Tuning a minibinder against a bacterial acyltransferase

A tryptophan sits in a loop on the surface of this target, with tyrosines, acidic side chains and an asparagine among its neighbours at the binding site. The protein is UDP-3-O-[3-hydroxymyristoyl] glucosamine N-acyltransferase from Microbacteriaceae, possibly just one domain of it, and the binder is a helical protein of 68 residues.

Target sequence: MQKVYEDVESDAGEVTRYRKHGNGKGYVALKATAHATSEIVETAYVEPGAEIAAGVYIGAGSWIDRDAFVAAGAFIGSNVHIGRSASVGRSARIGSGSRIGDGVRVADGVRIPRDSVVQDDVLGEVARAA

Starting binder: MTEEEAKEAFERIAKGDSEAVQEIIEAFEKGEISASFILEQANIYLKKAGSKGRSLIIRLGKFIKRNQ

The binder lays its fourth helix across the target's Val8, Tyr27, Tyr45 and that tryptophan, Trp63, while its third helix meets the target's Thr43 and Asn79. Each mutant carries one substitution and is compared with the parent, the best design up to that point. All structures and binding outcomes here come from computation, and none has been measured.

Mutant 1. p.Lys47Glu on the target: probable impairment, and a large one. In the parent, Lys47 on the binder's third helix rests against the target's Thr43. With glutamate, no reliable complex emerges, so there are no new contacts to inspect. The target's Glu42 lies nearby, and placing a second negative charge beside it is a plausible cause.

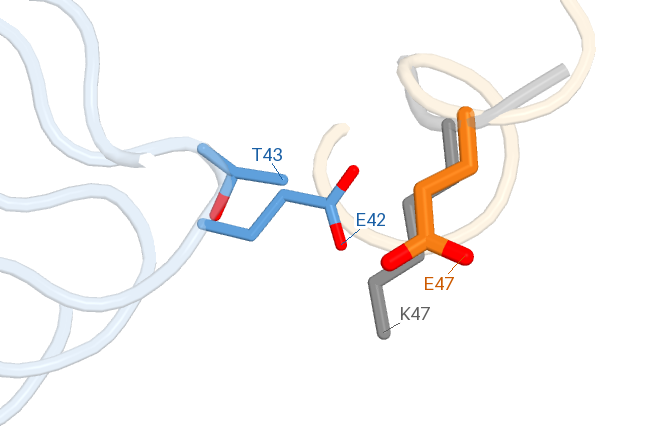
p.Lys47Glu overlaid on the parent's pose near the target's Glu42 and Thr43, with the old side chain in gray, the new one in orange and target residues in blue. Each close-up shows one of several predicted models, with close polar atoms joined by dashes; only those that persist from model to model count as bonds in the text.

Mutant 2. The predicted effect of p.Lys65Arg on binding is neutral. Lys65, on the binder's fourth helix, hydrogen bonds to the target's Tyr45 and Gly61 backbone and lies against Trp63, Asn79 and His81. Arginine keeps all of this except the Asn79 contact. One long hydrogen bond donor seems able to stand in for another, and the parent stays.

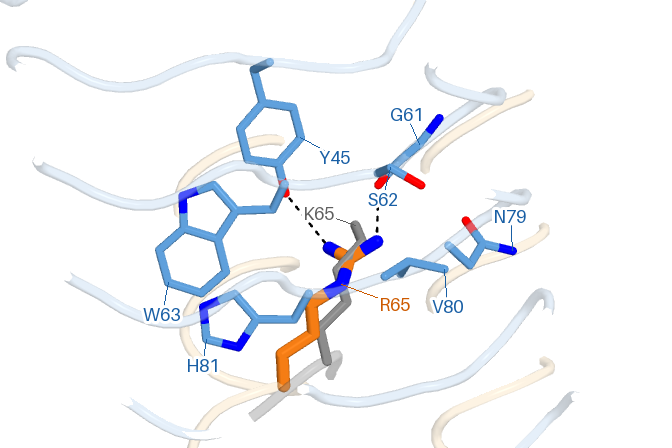
p.Lys65Arg among the target's Tyr45, Gly61, Trp63, Asn79 and His81.

Mutant 3. p.Lys65Ile is expected to weaken affinity for the target severely. The binder no longer finds a convincing placement. Isoleucine is short and branched, and its side chain cannot donate the hydrogen bonds that lysine makes to the target's Tyr45 and Gly61. Despite the aromatic rings around it, this spot appears to need a polar group.

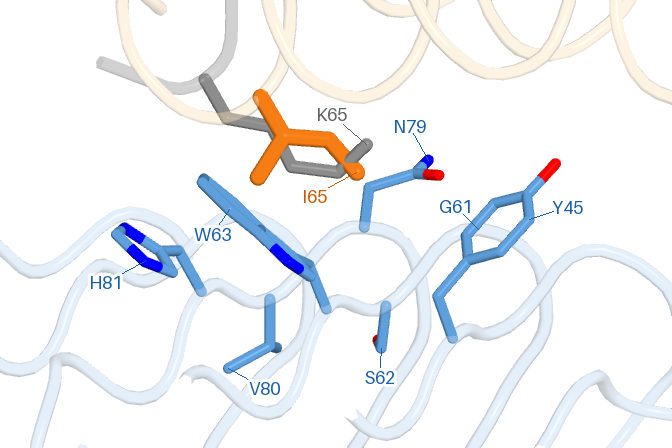
p.Lys65Ile with the target's Tyr45, Gly61, Trp63 and His81.

Mutant 4. With p.Ser36Glu, the modelled interaction is likely better than the parent's. Neither serine nor glutamate at this third-helix position makes lasting contact with the target. Elsewhere, the binder's Arg59 shifts its packing from the target's Glu9 to Asp11, and the binder's Arg54 is no longer close to the like-charged Lys3 of the target. These indirect changes do not clearly explain the gain. Glu36 is carried forward.

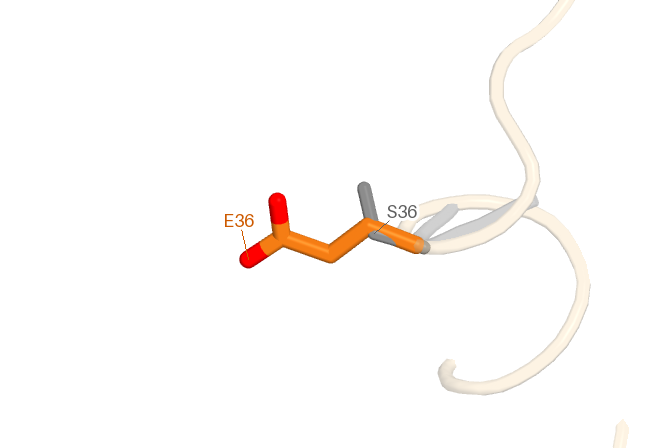
p.Ser36Glu, with no target residue near enough to draw.

Mutant 5. p.Leu39Lys on the target: probably a major impairment. Leu39, on the binder's third helix, leans on the target's Asn79, and lysine does too. Farther away, the binder's Lys62 gains a hydrogen bond to the target's Tyr18, while the binder's Ser55 loses one to the target's Glu9 backbone. That trade hardly explains so large a drop. Leucine's nonpolar bulk may matter more than the mere fact of contact.

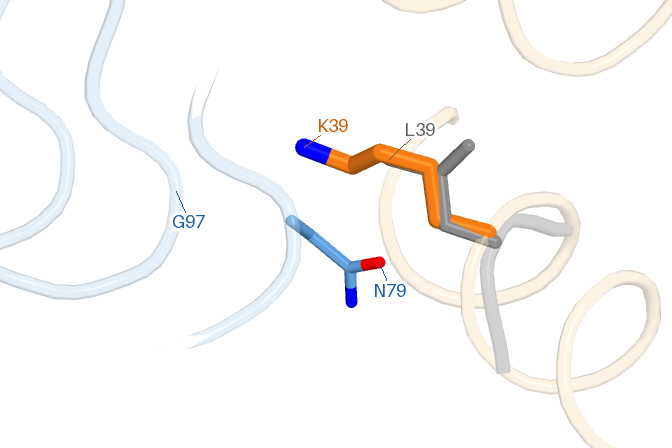
p.Leu39Lys beside the target's Asn79 and Gly97.

Mutant 6. The computed effect of p.Lys62Leu on binding is strongly negative. Lys62, on the binder's fourth helix, runs along the target's Tyr45 and Trp63 and ends in a salt bridge with its Glu47. The leucine mutant yields no trustworthy pose. Leucine could in principle cover the rings, but it has nothing to offer the carboxylate, which probably contributes to the loss.

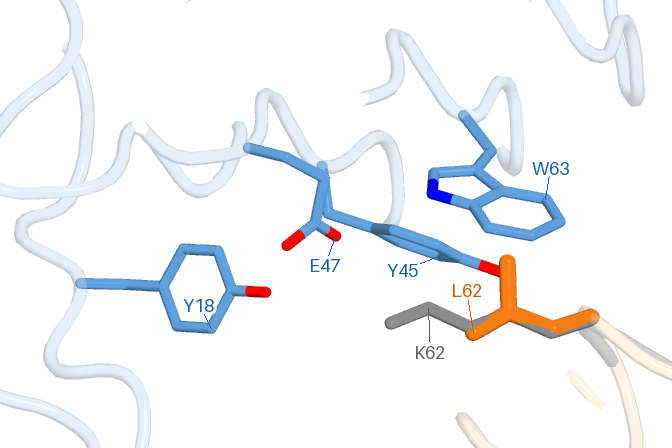
p.Lys62Leu overlaid on the parent's pose, with the target's Tyr18, Tyr45, Glu47 and Trp63.

Mutant 7. p.Gln68Arg is predicted to improve affinity for the target. Gln68, the binder's last residue, uses only its backbone to hydrogen bond to the target's Arg99. Arginine instead bonds to the target's backbone at Asn79, Gly97 and Ser98, and nestles against Gly97. Its long side chain carries several donors, which plausibly suits the exposed carbonyls of these loops. This mutant becomes the parent.

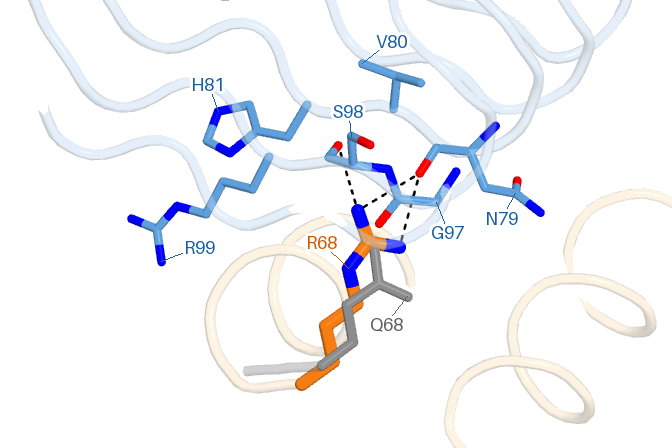
p.Gln68Arg near the target's Asn79, Gly97, Ser98 and Arg99.

Mutant 8. For p.Asn43Asp, the modelled fit is likely far worse than the parent's. Asn43, on the binder's third helix, touches the target's Thr43 and hydrogen bonds to its Asn79. Aspartate bonds to the threonine but gives up Asn79, and the binder's Lys47 loses contact with the target's Glu42. The shape barely changes, so the likely culprit is swapping an amide donor for a negative charge on an already acidic surface.

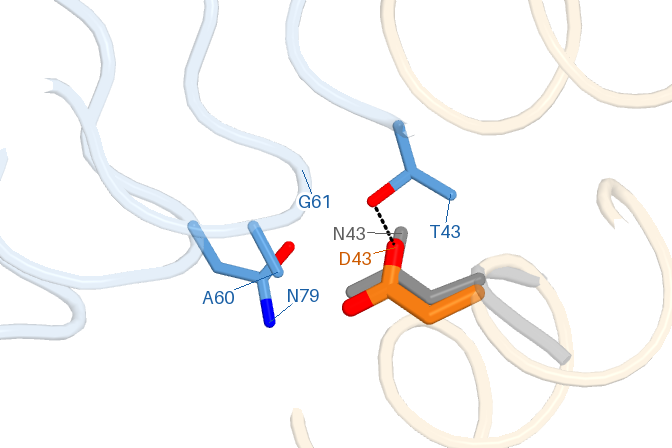
p.Asn43Asp with the target's Thr43, Ala60, Gly61 and Asn79.

Mutant 9. p.Lys65His on the target: probable improvement. Histidine gives up lysine's hydrogen bond to the target's Tyr45 but keeps the one to the Gly61 backbone, and its packing extends from Trp63 and Asn79 to Val80 and His81. A flat ring that can still donate a hydrogen bond seems to fill this space well. Elsewhere, the binder's Asn43 reaches the target's Ala60 and the binder's Lys62 bonds to the target's Tyr18, while the binder's Arg68 trades its bond to the target's Ser98 for one to Arg99. His65 joins the parent.

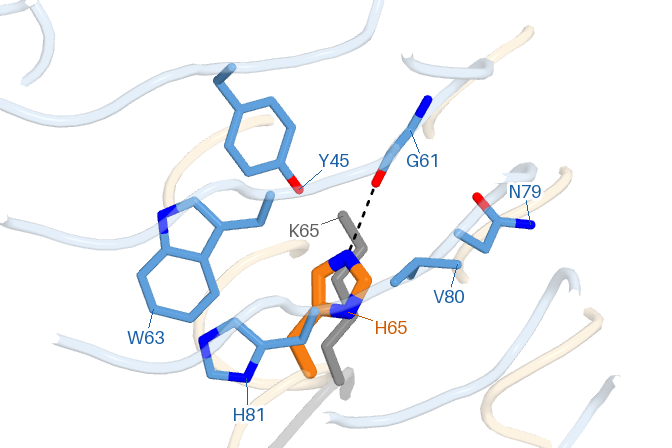
p.Lys65His among the target's Tyr45, Gly61, Trp63, Asn79, Val80 and His81.

Mutant 10. The predicted effect of p.Leu39Asn on binding is sharply negative. Asparagine touches the target's Asn79 just as leucine does, and no contact is lost, so the contacts leave the result unexplained. As with lysine, a polar group replaces a nonpolar one, which may disturb how the binder's third helix sits.

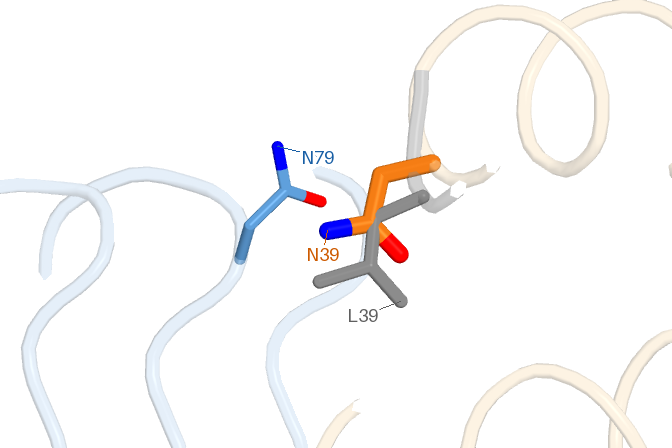
p.Leu39Asn next to the target's Asn79.

Mutant 11. p.Gly50Asn is expected to leave affinity for the target about as it is. Gly50 lies in the loop between the binder's third and fourth helices, and neither residue engages the target consistently. Asparagine can adopt many of the backbone angles that glycine favors in turns, which may be why it is tolerated. The parent keeps glycine.

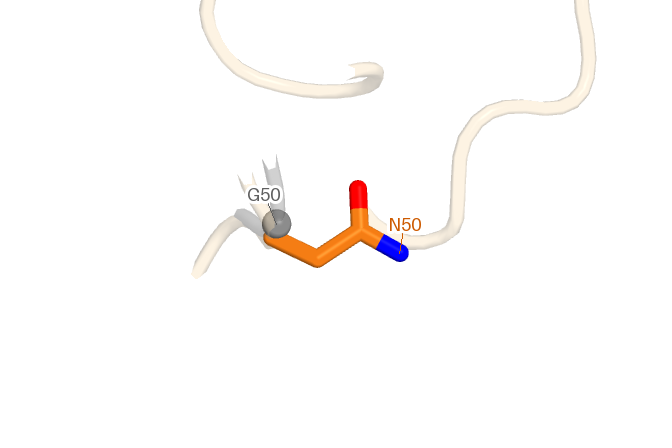
p.Gly50Asn, with no target residue within drawing range.

Mutant 12. With p.Lys47Arg, the computed interaction is likely equal to the parent's. The binder's Lys47 now rests on both Glu42 and Thr43 of the target. Arginine keeps these contacts and adds a salt bridge to Glu42, yet brings no clear benefit, so lysine stays. Together with the glutamate mutant, this suggests that the sign of the charge matters more than which side chain carries it.

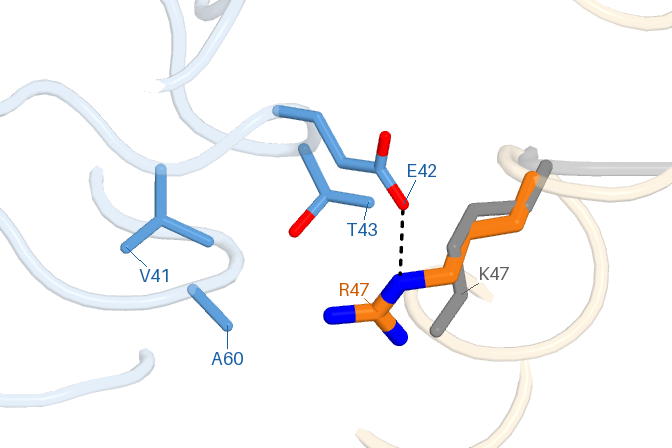
p.Lys47Arg beside the target's Glu42 and Thr43.

Mutant 13. p.Ile58Phe on the target: probable impairment. Ile58, on the binder's fourth helix, sits in a nonpolar patch formed by the target's Val8, Tyr27 and Tyr45. Phenylalanine touches all three and reaches Tyr18 as well, but the extra contact does not pay off. The patch may already be well filled, leaving a rigid ring to fit only by nudging the helix.

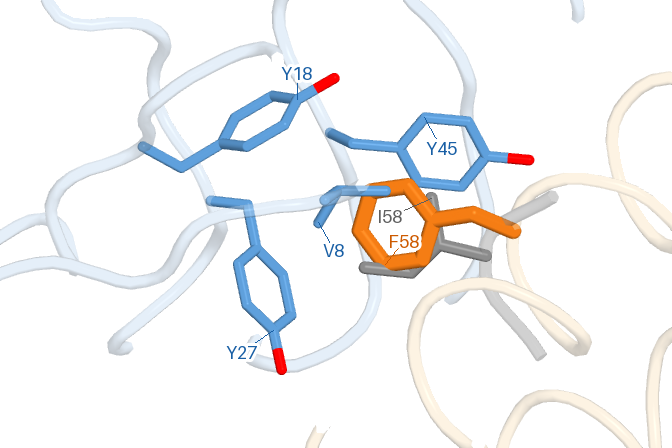
p.Ile58Phe against the target's Val8, Tyr18, Tyr27 and Tyr45.

Mutant 14. The modelled effect of p.Leu39Ser on binding is negative. Serine also keeps the contact with the target's Asn79, and the penalty is milder than with lysine or asparagine. All three polar replacements fall short of leucine, which points to a preference for a nonpolar side chain, although the contacts do not show why.

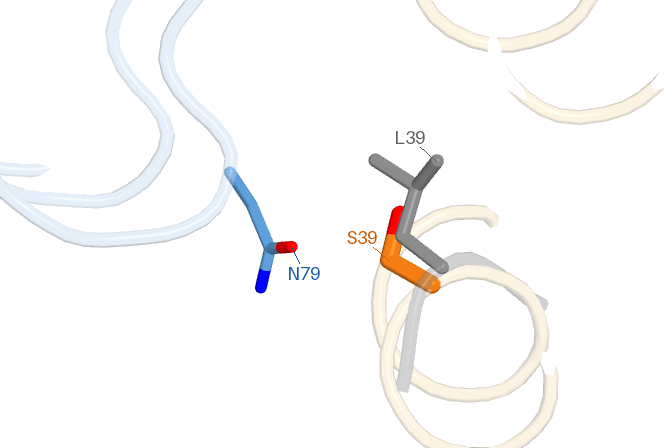
p.Leu39Ser next to the target's Asn79.

Mutant 15. p.Lys62Gln is predicted to weaken affinity for the target. Glutamine preserves much of what the binder's Lys62 does, lying along the target's Tyr45 and Trp63 and hydrogen bonding to Tyr18. The salt bridge with the target's Glu47, however, becomes an ordinary hydrogen bond. This fairly clean comparison suggests that the positive charge itself is valuable.

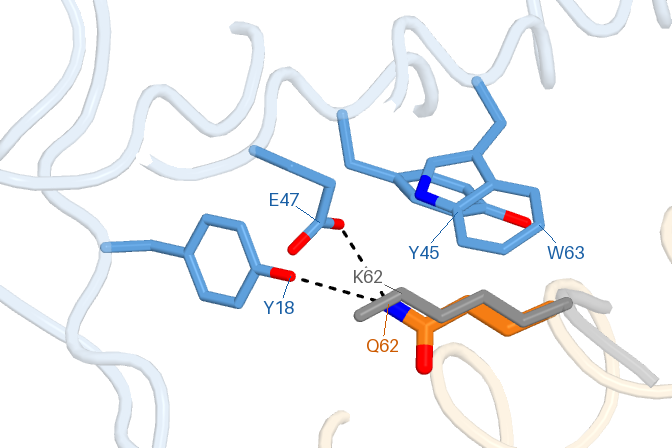
p.Lys62Gln with the target's Tyr18, Tyr45, Glu47 and Trp63.

Mutant 16. For p.Lys62Ile, the computed fit is likely worse than the parent's. Isoleucine still covers the target's Tyr45 and Trp63 but loses both the Tyr18 hydrogen bond and the Glu47 salt bridge. The drop is smaller than with leucine, though that mutant had a different parent. Every uncharged replacement tried here does worse than lysine.

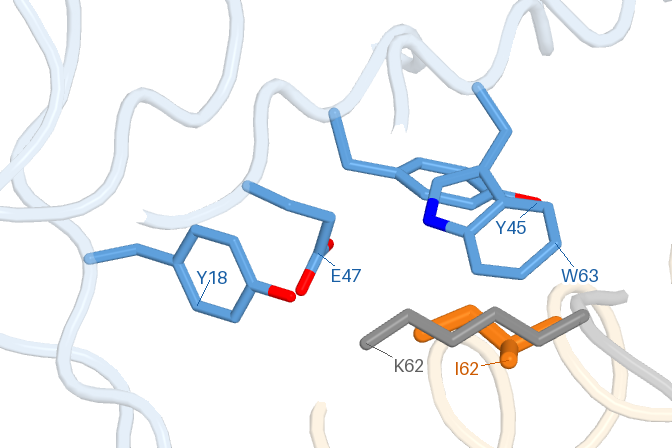
p.Lys62Ile with the target's Tyr18, Tyr45, Glu47 and Trp63.

Mutant 17. p.Arg66Lys on the target: probably a wash. Arg66, on the binder's fourth helix, lies against the target's Trp63 and His81 and forms salt bridges with its Asp65 and Asp102, but also comes close to its positively charged Arg84. Lysine keeps only the Trp63 contact. Lost attraction and relieved repulsion may cancel, or these charge pairs may simply contribute little. Arginine stays.

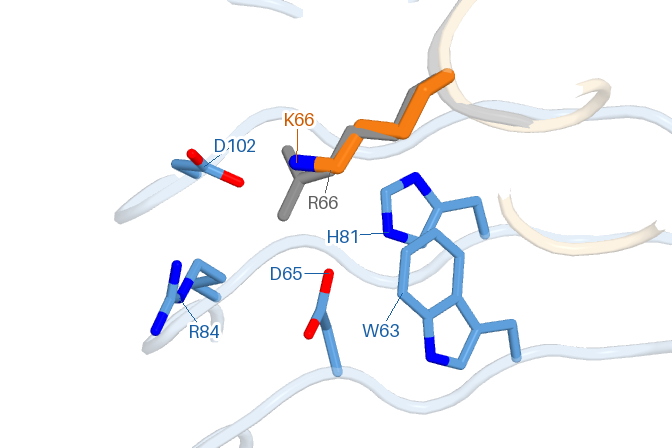
p.Arg66Lys near the target's Trp63, Asp65, His81, Arg84 and Asp102.

The best design overall is mutant 9, which carries p.Ser36Glu + p.Lys65His + p.Gln68Arg. It is predicted to bind far better than the starting design, and its interface is modelled with confidence.

Final binder: MTEEEAKEAFERIAKGDSEAVQEIIEAFEKGEISAEFILEQANIYLKKAGSKGRSLIIRLGKFIHRNR

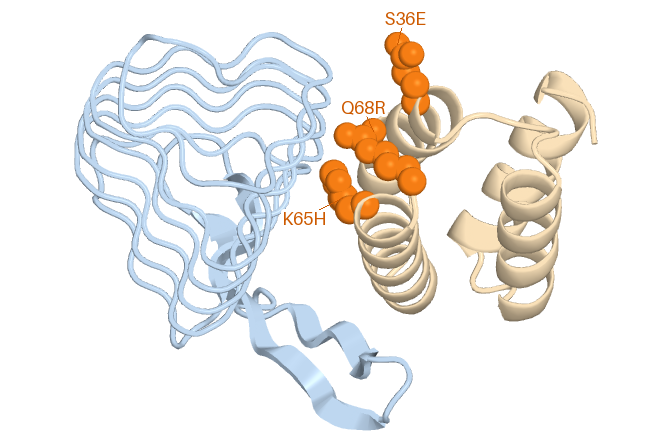
The whole final complex, with the target in pale blue, the binder in pale orange and the side chains that differ from the start as orange spheres.

So what does this target want? The predictions favor a fourth helix that combines packing with well-placed polar groups. Binder position 58 prefers isoleucine to a larger ring against the target's Val8, Tyr27 and Tyr45. Position 62 prefers lysine, which crosses the target's Tyr45 and Trp63 to reach its Glu47. Position 65 favors a donor for the target's Gly61 backbone, with histidine the best of those tried. Position 66 accepts arginine or lysine, and position 68 does better with arginine than glutamine, although its contacts shift and in the final design centre on the target's Arg99.

On the binder's third helix, the predictions favor leucine at 39 and a neutral amide at 43, both facing the target's Asn79, and a positive side chain at 47 near the target's Glu42. Glutamate at 36 helps for reasons the contacts leave open. The changes to avoid are acids at 43 or 47, polar residues at 39, extra bulk at 58, loss of the charge at 62, and a purely aliphatic side chain at 65.